# Designing a minibinder for a bacterial muconolactone isomerase domain-containing protein

Target sequence: MLVMGIFKLRKPAGMSDKEFYTVWQKESEAAMEAVRQGAIKAVWKAAGNPWVIAVIDVGSGDDIDHALQGLPIWRMGYQQMVESIEWIPLRPYENWAEDLKRLAAEAA

Starting binder: NPIDELFAGDEGRVIFIEALYDVTARVLEEQGLGSSAAMSRAQEFLIAYKASGLSPSEYLDLAARRLGVSARDFKRRVREAAQQ

This is the structural model for those sequences.
Amino acid sequence: MLVMGIFKLRKPAGMSDKEFYTVWQKESEAAMEAVRQGAIKAVWKAAGNPWVIAVIDVGSGDDIDHALQGLPIWRMGYQQMVESIEWIPLRPYENWAEDLKRLAAEAA
Amino acid sequence: NPIDELFAGDEGRVIFIEALYDVTARVLEEQGLGSSAAMSRAQEFLIAYKASGLSPSEYLDLAARRLGVSARDFKRRVREAAQQ
Repeated sequence: MLVMGIFKLRKPAGMSDKEFYTVWQKESEAAMEAVRQGAIKAVWKAAGNPWVIAVIDVGSGDDIDHALQGLPIWRMGYQQMVESIEWIPLRPYENWAEDLKRLAAEAA
Repeated sequence: NPIDELFAGDEGRVIFIEALYDVTARVLEEQGLGSSAAMSRAQEFLIAYKASGLSPSEYLDLAARRLGVSARDFKRRVREAAQQ
């Protein structure tokens, strides 16, 4: 199942910009490698906001929590830099298009 | 102190925390813990460091004692991990 995660980062009180961006840099290196290896389908930085958008393929909610626990931010104990995560389950649009053929036919 | 100088400043702190986690997890695996258990225990070591108020060198002495390994060897491995 594909899920989209919107990670909203915020610098914790008392953390310097240097520490904040150094941790994020290490996270970004791991994310780019995970994309290269196919573990993450795609990743973007939201322009104008401190947000990261990633799409991953998971078998269950357990996989989401296990994936988070493997991230540098989590392993290094910096999870307070992540203010919130919104998870949006996704369907392949082709599958919705097939549903629409049936739905349109039945509506008529 | 060469260890404390290497890991000075905010960037040095992040590099130290990463190296501490990686080497501790590796040592625990060498001692027979499964990979998942070693990672969980290594996270406990870095959380304890953050709460300790100790310098990197002082904490590595303490951590090596708790792991039952040579402090000199443990410090060497952490320095090497940080410089890759």

All structures and binding outcomes here are computed, with each verdict drawn from a predicted interface rather than a measurement.

## 1. What does E18K+Q43E do to the starting design?

Prediction: This mutant is much less likely to bind than the starting design, our reference. In the reference, binder E18 on helix 2 forms a salt bridge with target K26 and rests against M76, while binder Q43 on helix 3 hydrogen-bonds to the backbone of target W74. The model cannot place the mutant reliably. Lysine facing lysine could repel, but either swap may be responsible.

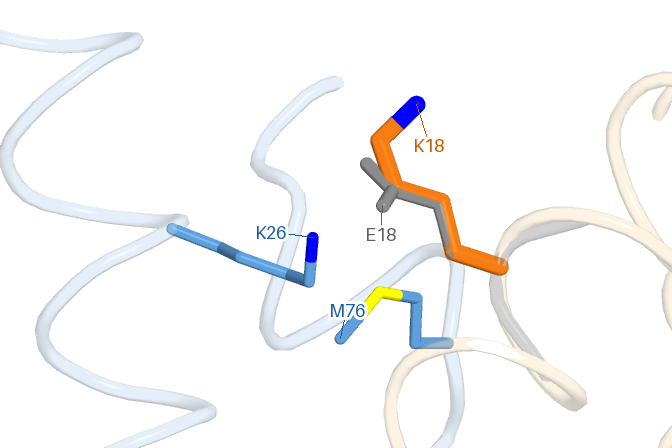
E18K overlaid on the earlier pose near target K26 and M76, with the old side chain gray, the new one orange and target residues blue. In every panel, a dashed line is a polar contact in that particular model; the text counts only contacts that most of the models share.

## 2. How does Q43I fare?

Prediction: The model rates binding as far less likely and finds no dependable arrangement. Isoleucine's side chain cannot make glutamine's hydrogen bond to the target W74 backbone, which suggests that this spot needs a hydrogen-bond donor.

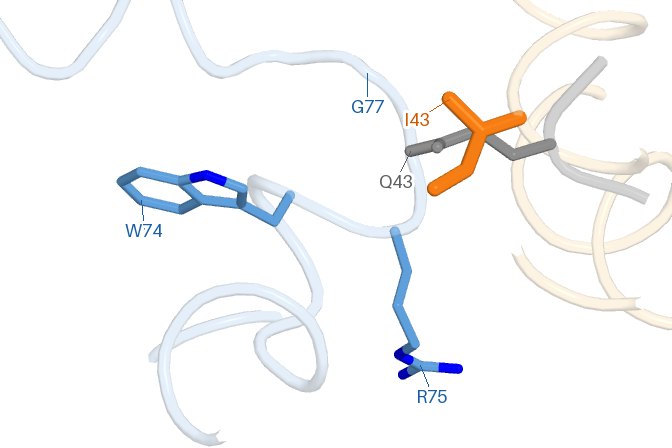
Q43I beside target W74, R75 and G77.

## 3. What happens with E18Q?

Prediction: Binding becomes less likely. Glutamine still touches target K26 and M76, but a hydrogen bond replaces the salt bridge to K26, and binder V14 loses contact with that lysine. Since glutamine has nearly the shape of glutamate, the missing charge is the probable cost.

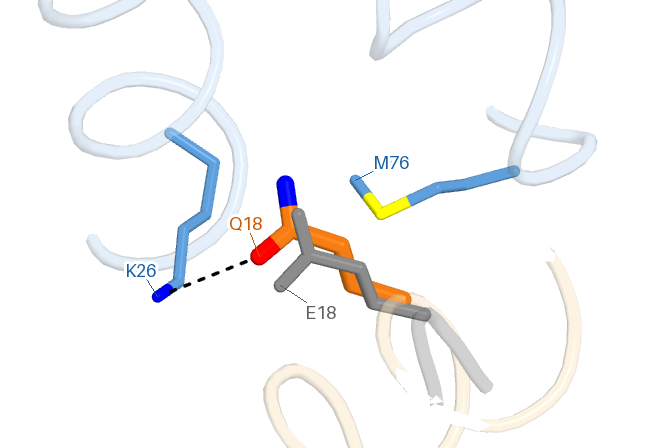
E18Q with target K26 and M76.

## 4. Where does E18D+Y21R lead?

Prediction: It leads to a design much less likely to bind, with no trustworthy pose. Aspartate keeps the negative charge that faced target K26, on a shorter side chain. Binder Y21 lay against target R75, so an arginine there could bring like charges together, though the pair leaves the cause unresolved.

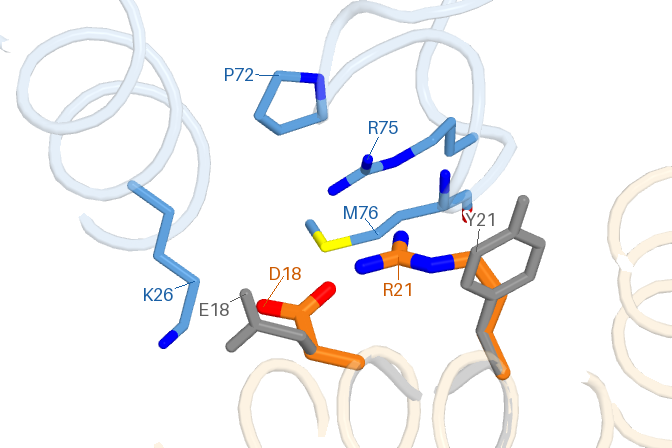
E18D+Y21R overlaid on the earlier pose, with target K26, P72, R75 and M76.

## 5. What about V14F+L46Q?

Prediction: The modelled chance of binding falls sharply. In the reference, binder V14 nestles among target E19, T22, V23 and K26, and binder L46 touches target M76. The mutant's placement is uncertain. Phenylalanine may be too bulky for valine's niche, but its effect cannot be separated from that of the glutamine.

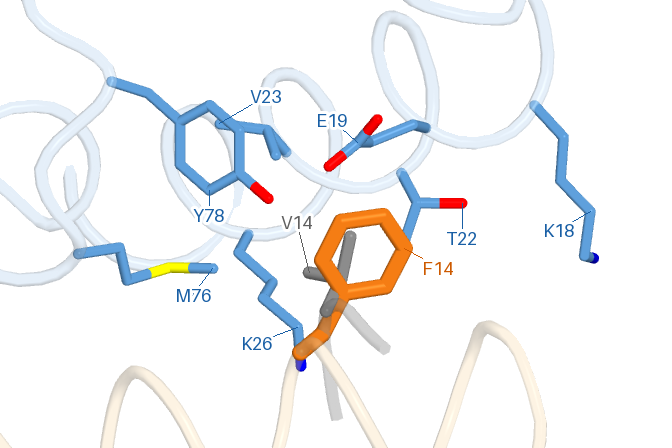
V14F among target K18, E19, T22, V23, K26, M76 and Y78.

## 6. How does the model judge E18R?

Prediction: Far less likely to bind, and without a convincing pose. This single swap turns the acidic partner of target K26 into a long, positive side chain. Reversing the charge costs more than neutralizing it did, consistent with repulsion from the lysine.

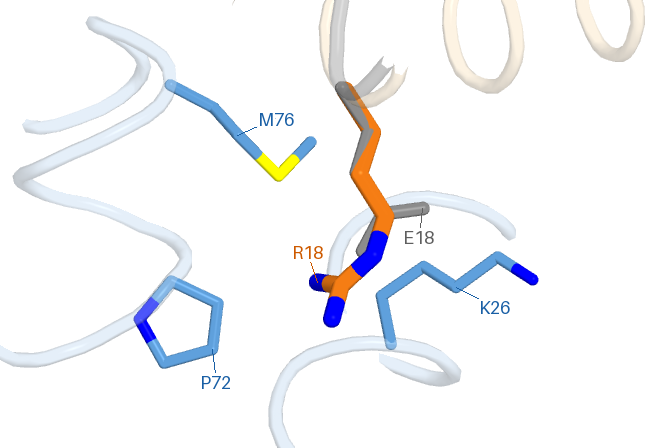
E18R near target K26, P72 and M76.

## 7. What comes of R13E+E18H?

Prediction: Binding is again much less likely, and the model settles on no clear complex. The swaps remove the salt bridges from binder R13 to target E19 and from binder E18 to target K26. They also put an acid opposite E19, a plausible extra penalty.

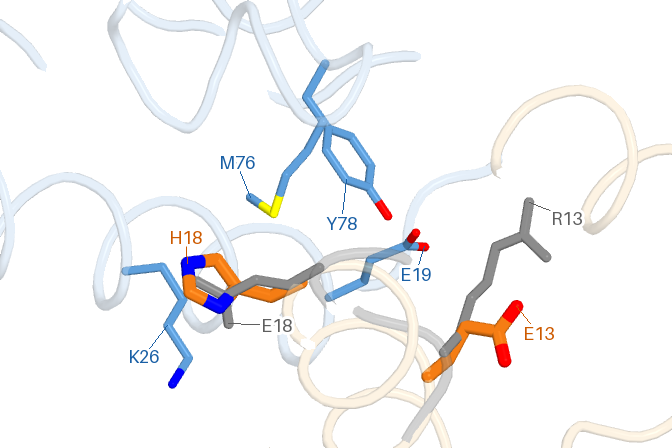
R13E+E18H with target E19, K26, M76 and Y78.

## 8. Does L46S change the picture?

Prediction: This mutant is more likely to bind, and it becomes the reference. Serine keeps leucine's contact with target M76, while binder K50, which hydrogen-bonds to the target backbone at M76 and G77, now also leans on Y78. A smaller side chain may let helix 3 settle more comfortably against this stretch.

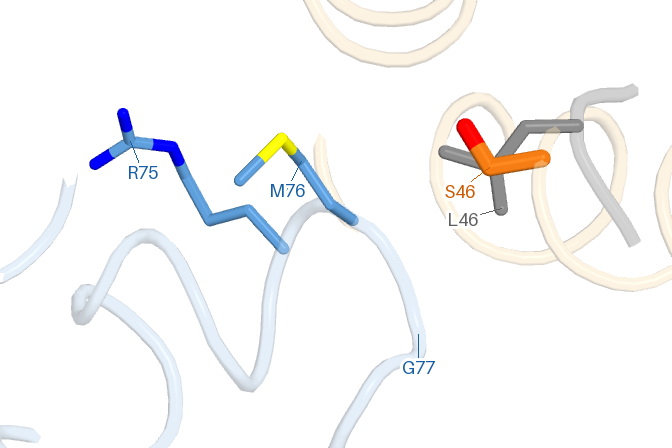
L46S beside target R75, M76 and G77.

## 9. What is the effect of E11K+E18M?

Prediction: The model finds it far less likely to bind than the L46S reference and cannot position it with confidence. Binder E11 touched target K18, so a lysine there may be repelled. Methionine at binder position 18 could suit target M76 but cannot form the salt bridge to K26. Either change could matter.

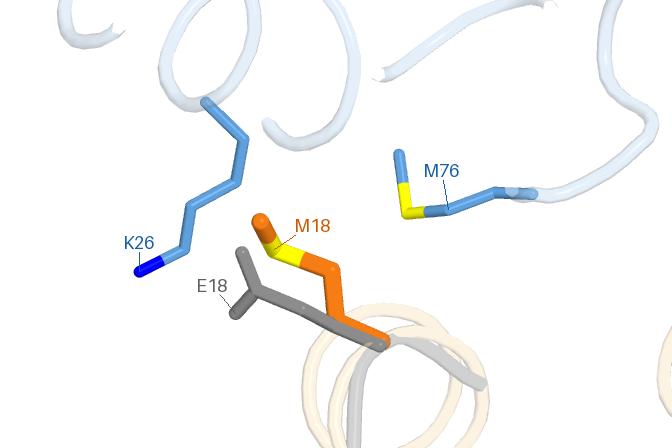
E18M with target K26 and M76.

## 10. How does E11H+Q43W turn out?

Prediction: Binding looks much less likely, with no reliable pose. Histidine removes the binder's negative charge beside target K18. Tryptophan puts a large, rigid ring where glutamine reached the target W74 backbone. The ring may fit poorly, but the swaps are not tested separately.

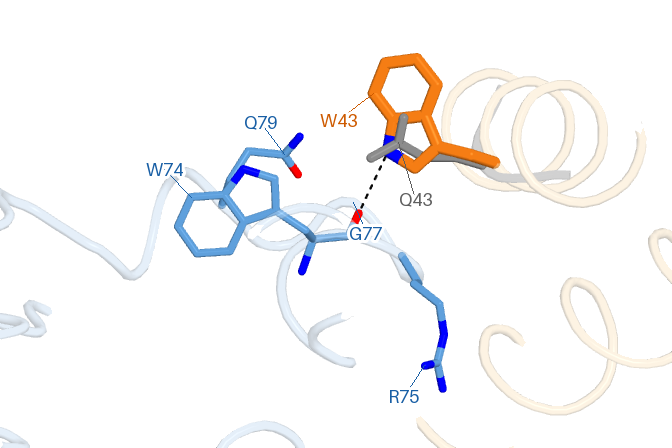
Q43W near target W74, R75, G77 and Q79.

## 11. What does E18H+Q43R bring?

Prediction: By the model, this pair is more likely to bind, and both swaps enter the reference. Binder H18 still touches target K26 and M76 but has no salt bridge. Binder R43 keeps the hydrogen bond to the target W74 backbone, lies along W74 and R75, and adds a hydrogen bond to Q79. Binder Y21 also gains one to target R75.

Arginine's reach and multiple donors offer a plausible explanation, although neither swap is isolated. The result also shows that an acid at binder position 18 is not indispensable.

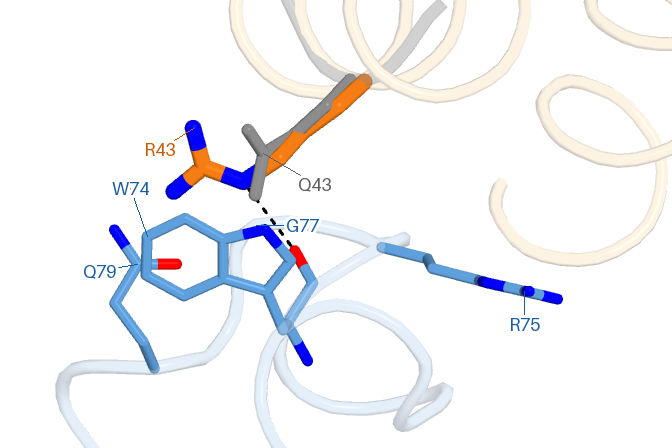
Q43R with target W74, R75, G77 and Q79.

## 12. Where does I17L+K50E land?

Prediction: It lands far below the reference in likelihood of binding, and its pose is unresolved. Binder I17 sat against target M76 and Y78, and leucine keeps the hydrophobic character with different branching. Glutamate cannot donate the hydrogen bonds that binder K50 made to the target M76 and G77 backbone. That seems the larger disruption, though the leucine may contribute.

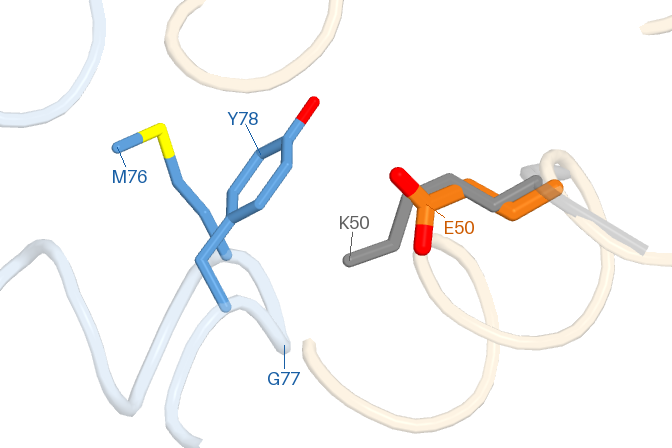
K50E overlaid on the earlier pose, with target M76, G77 and Y78.

## 13. What follows from D10T+M39E?

Prediction: The design becomes much less likely to bind. Binder M39 only grazed target R75, and glutamate now forms a salt bridge with it. Binder T10 still touches target K18 and E19 and removes a like charge near E19, but loses aspartate's hydrogen bond to S16. Binder V14 also loses contact with target E19, and binder H18 with target K26. Better charge pairing apparently does not make up for a loosened helix 2.

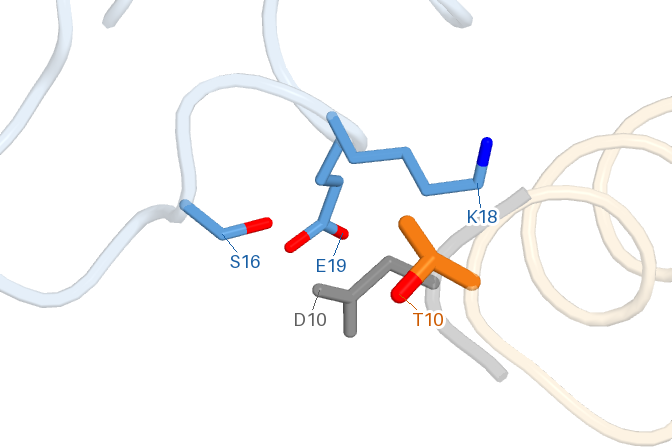
D10T beside target S16, K18 and E19.

## 14. How about E11K+S46G?

Prediction: The computed likelihood of binding drops steeply, and no well-defined complex emerges. A binder lysine again faces target K18, while glycine removes the side chain that touched target M76 and may destabilize helix 3. Every mutant that changes binder E11 has done badly, but always with a second swap present.

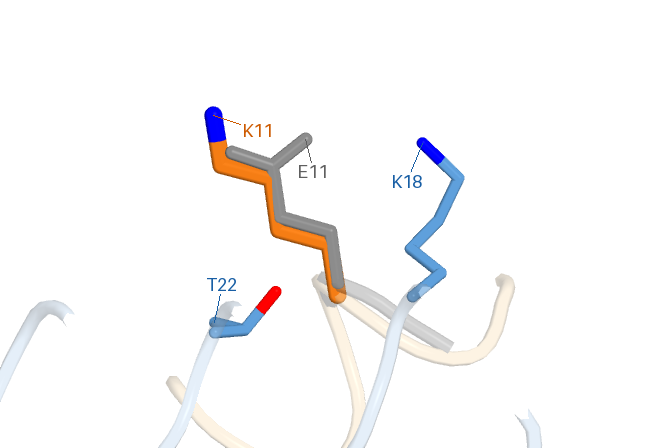
E11K near target K18 and T22.

## 15. Does K50R make a difference?

Prediction: Yes, it is less likely to bind. Arginine keeps the hydrogen bond to the target G77 backbone and the contact with Y78, but loses the bond to the M76 backbone and the snug fit against G77. Binder Y21 also loses its hydrogen bond to target R75. With the charge unchanged, lysine's compact tip seems the better fit.

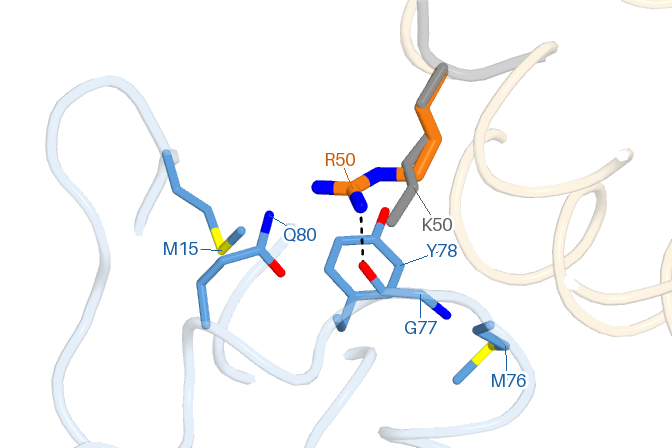
K50R with target M15, M76, G77, Y78 and Q80.

## 16. What does M39N do?

Prediction: Binding is about as likely as before, so the reference stays. Like methionine, asparagine only brushes target R75. This position seems to add little to the interface with either side chain.

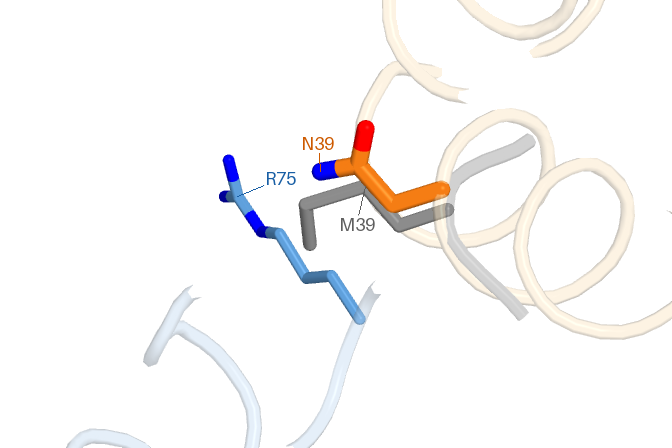
M39N near target R75.

## 17. How does R13K+R43K compare?

Prediction: The model considers it less likely to bind. Binder K13 preserves the salt bridge to target E19, but binder K43 merely skims target W74, R75, G77 and Q79, losing arginine's hydrogen bonds. Binder Y21 loses its bond to target R75, and binder K50 its close fit against target G77. The contacts point toward position 43, where positive charge alone may not suffice.

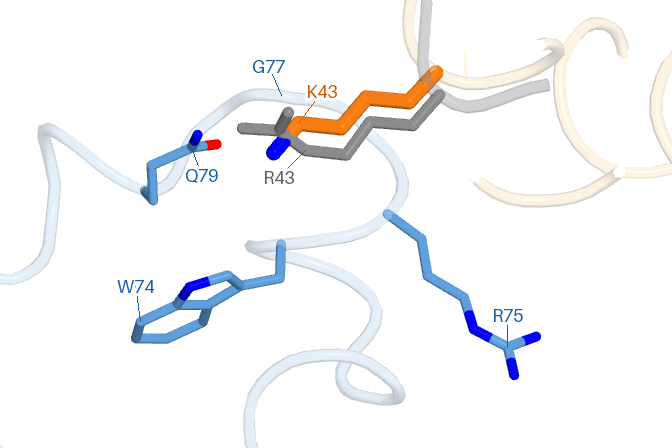
R43K with target W74, R75, G77 and Q79.

## 18. What happens with H18D+T24V?

Prediction: This mutant is much more likely to bind and takes over as the reference. Binder D18 restores the salt bridge to target K26 while still touching M76, and binder S46 gains a hydrogen bond to the target R75 backbone. Neither threonine nor valine at binder position 24 makes lasting target contact.

The salt bridge is a natural explanation, but valine could help indirectly. Aspartate did poorly alongside Y21R in mutant 4, so its partner swap or the surrounding sequence appears to matter.

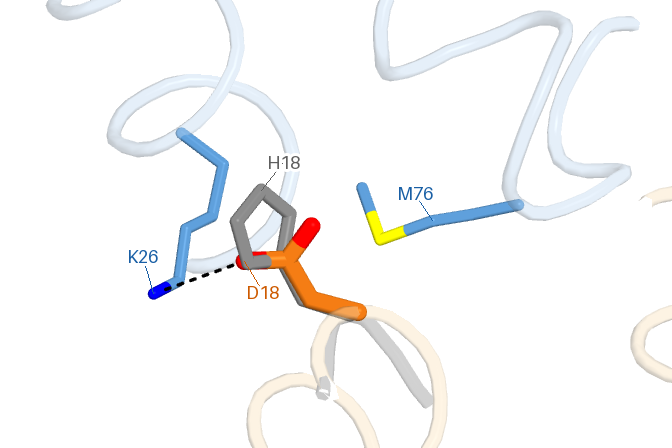
H18D with target K26 and M76.

## 19. What comes of S35L+S40R?

Prediction: The likelihood of binding is essentially unchanged, and the swaps are not kept. Neither helix 3 position has consistent contact with the target, before or after. Binder Y21 loses its hydrogen bond to target R75 without an evident cost.

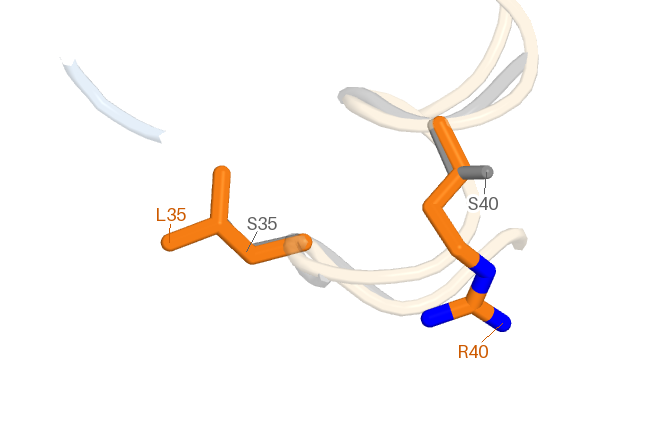
S35L+S40R, with no target residue close enough to be drawn.

## What does this target want from a binder?

The best design is mutant 18, which carries E18D+T24V+Q43R+L46S relative to the start. It is predicted to be far more likely to bind, with a confidently modelled interface.

Final binder: NPIDELFAGDEGRVIFIDALYDVVARVLEEQGLGSSAAMSRAREFSIAYKASGLSPSEYLDLAARRLGVSARDFKRRVREAAQQ

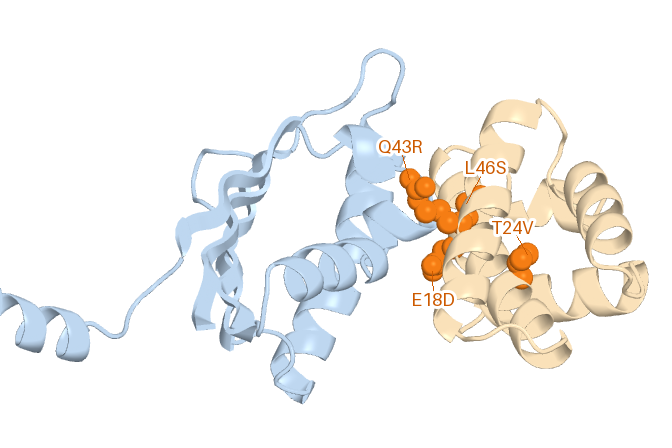
The final complex, with the target pale blue, the binder pale orange and side chains that differ from the start as orange spheres.

On binder helix 2, the predictions favor an acid at position 18, opposite target K26, with aspartate in the best design. They also favor keeping D10 for its hydrogen bond to target S16, E11 beside target K18, and a positive residue at 13 for target E19. Binder V14 and I17 supply compact hydrophobic contacts around target V23, M76 and Y78, and binder Y21 lies against target R75. Support for these retained residues comes only from contacts and paired swaps.

On helix 3, the predictions favor side chains that hydrogen-bond to the target backbone from W74 to G77: a far-reaching arginine at 43, a small serine at 46 and a lysine at 50. Binder positions 35, 39 and 40 look tolerant of some change, although a new salt bridge from 39 did not rescue its mutant.

The clearest swaps to avoid are a positive residue at binder position 18, isoleucine at 43 and arginine at 50. Paired swaps also caution against bulk at 14, lysine at 11 or 43, arginine at 21, and acids at 13, 43 or 50.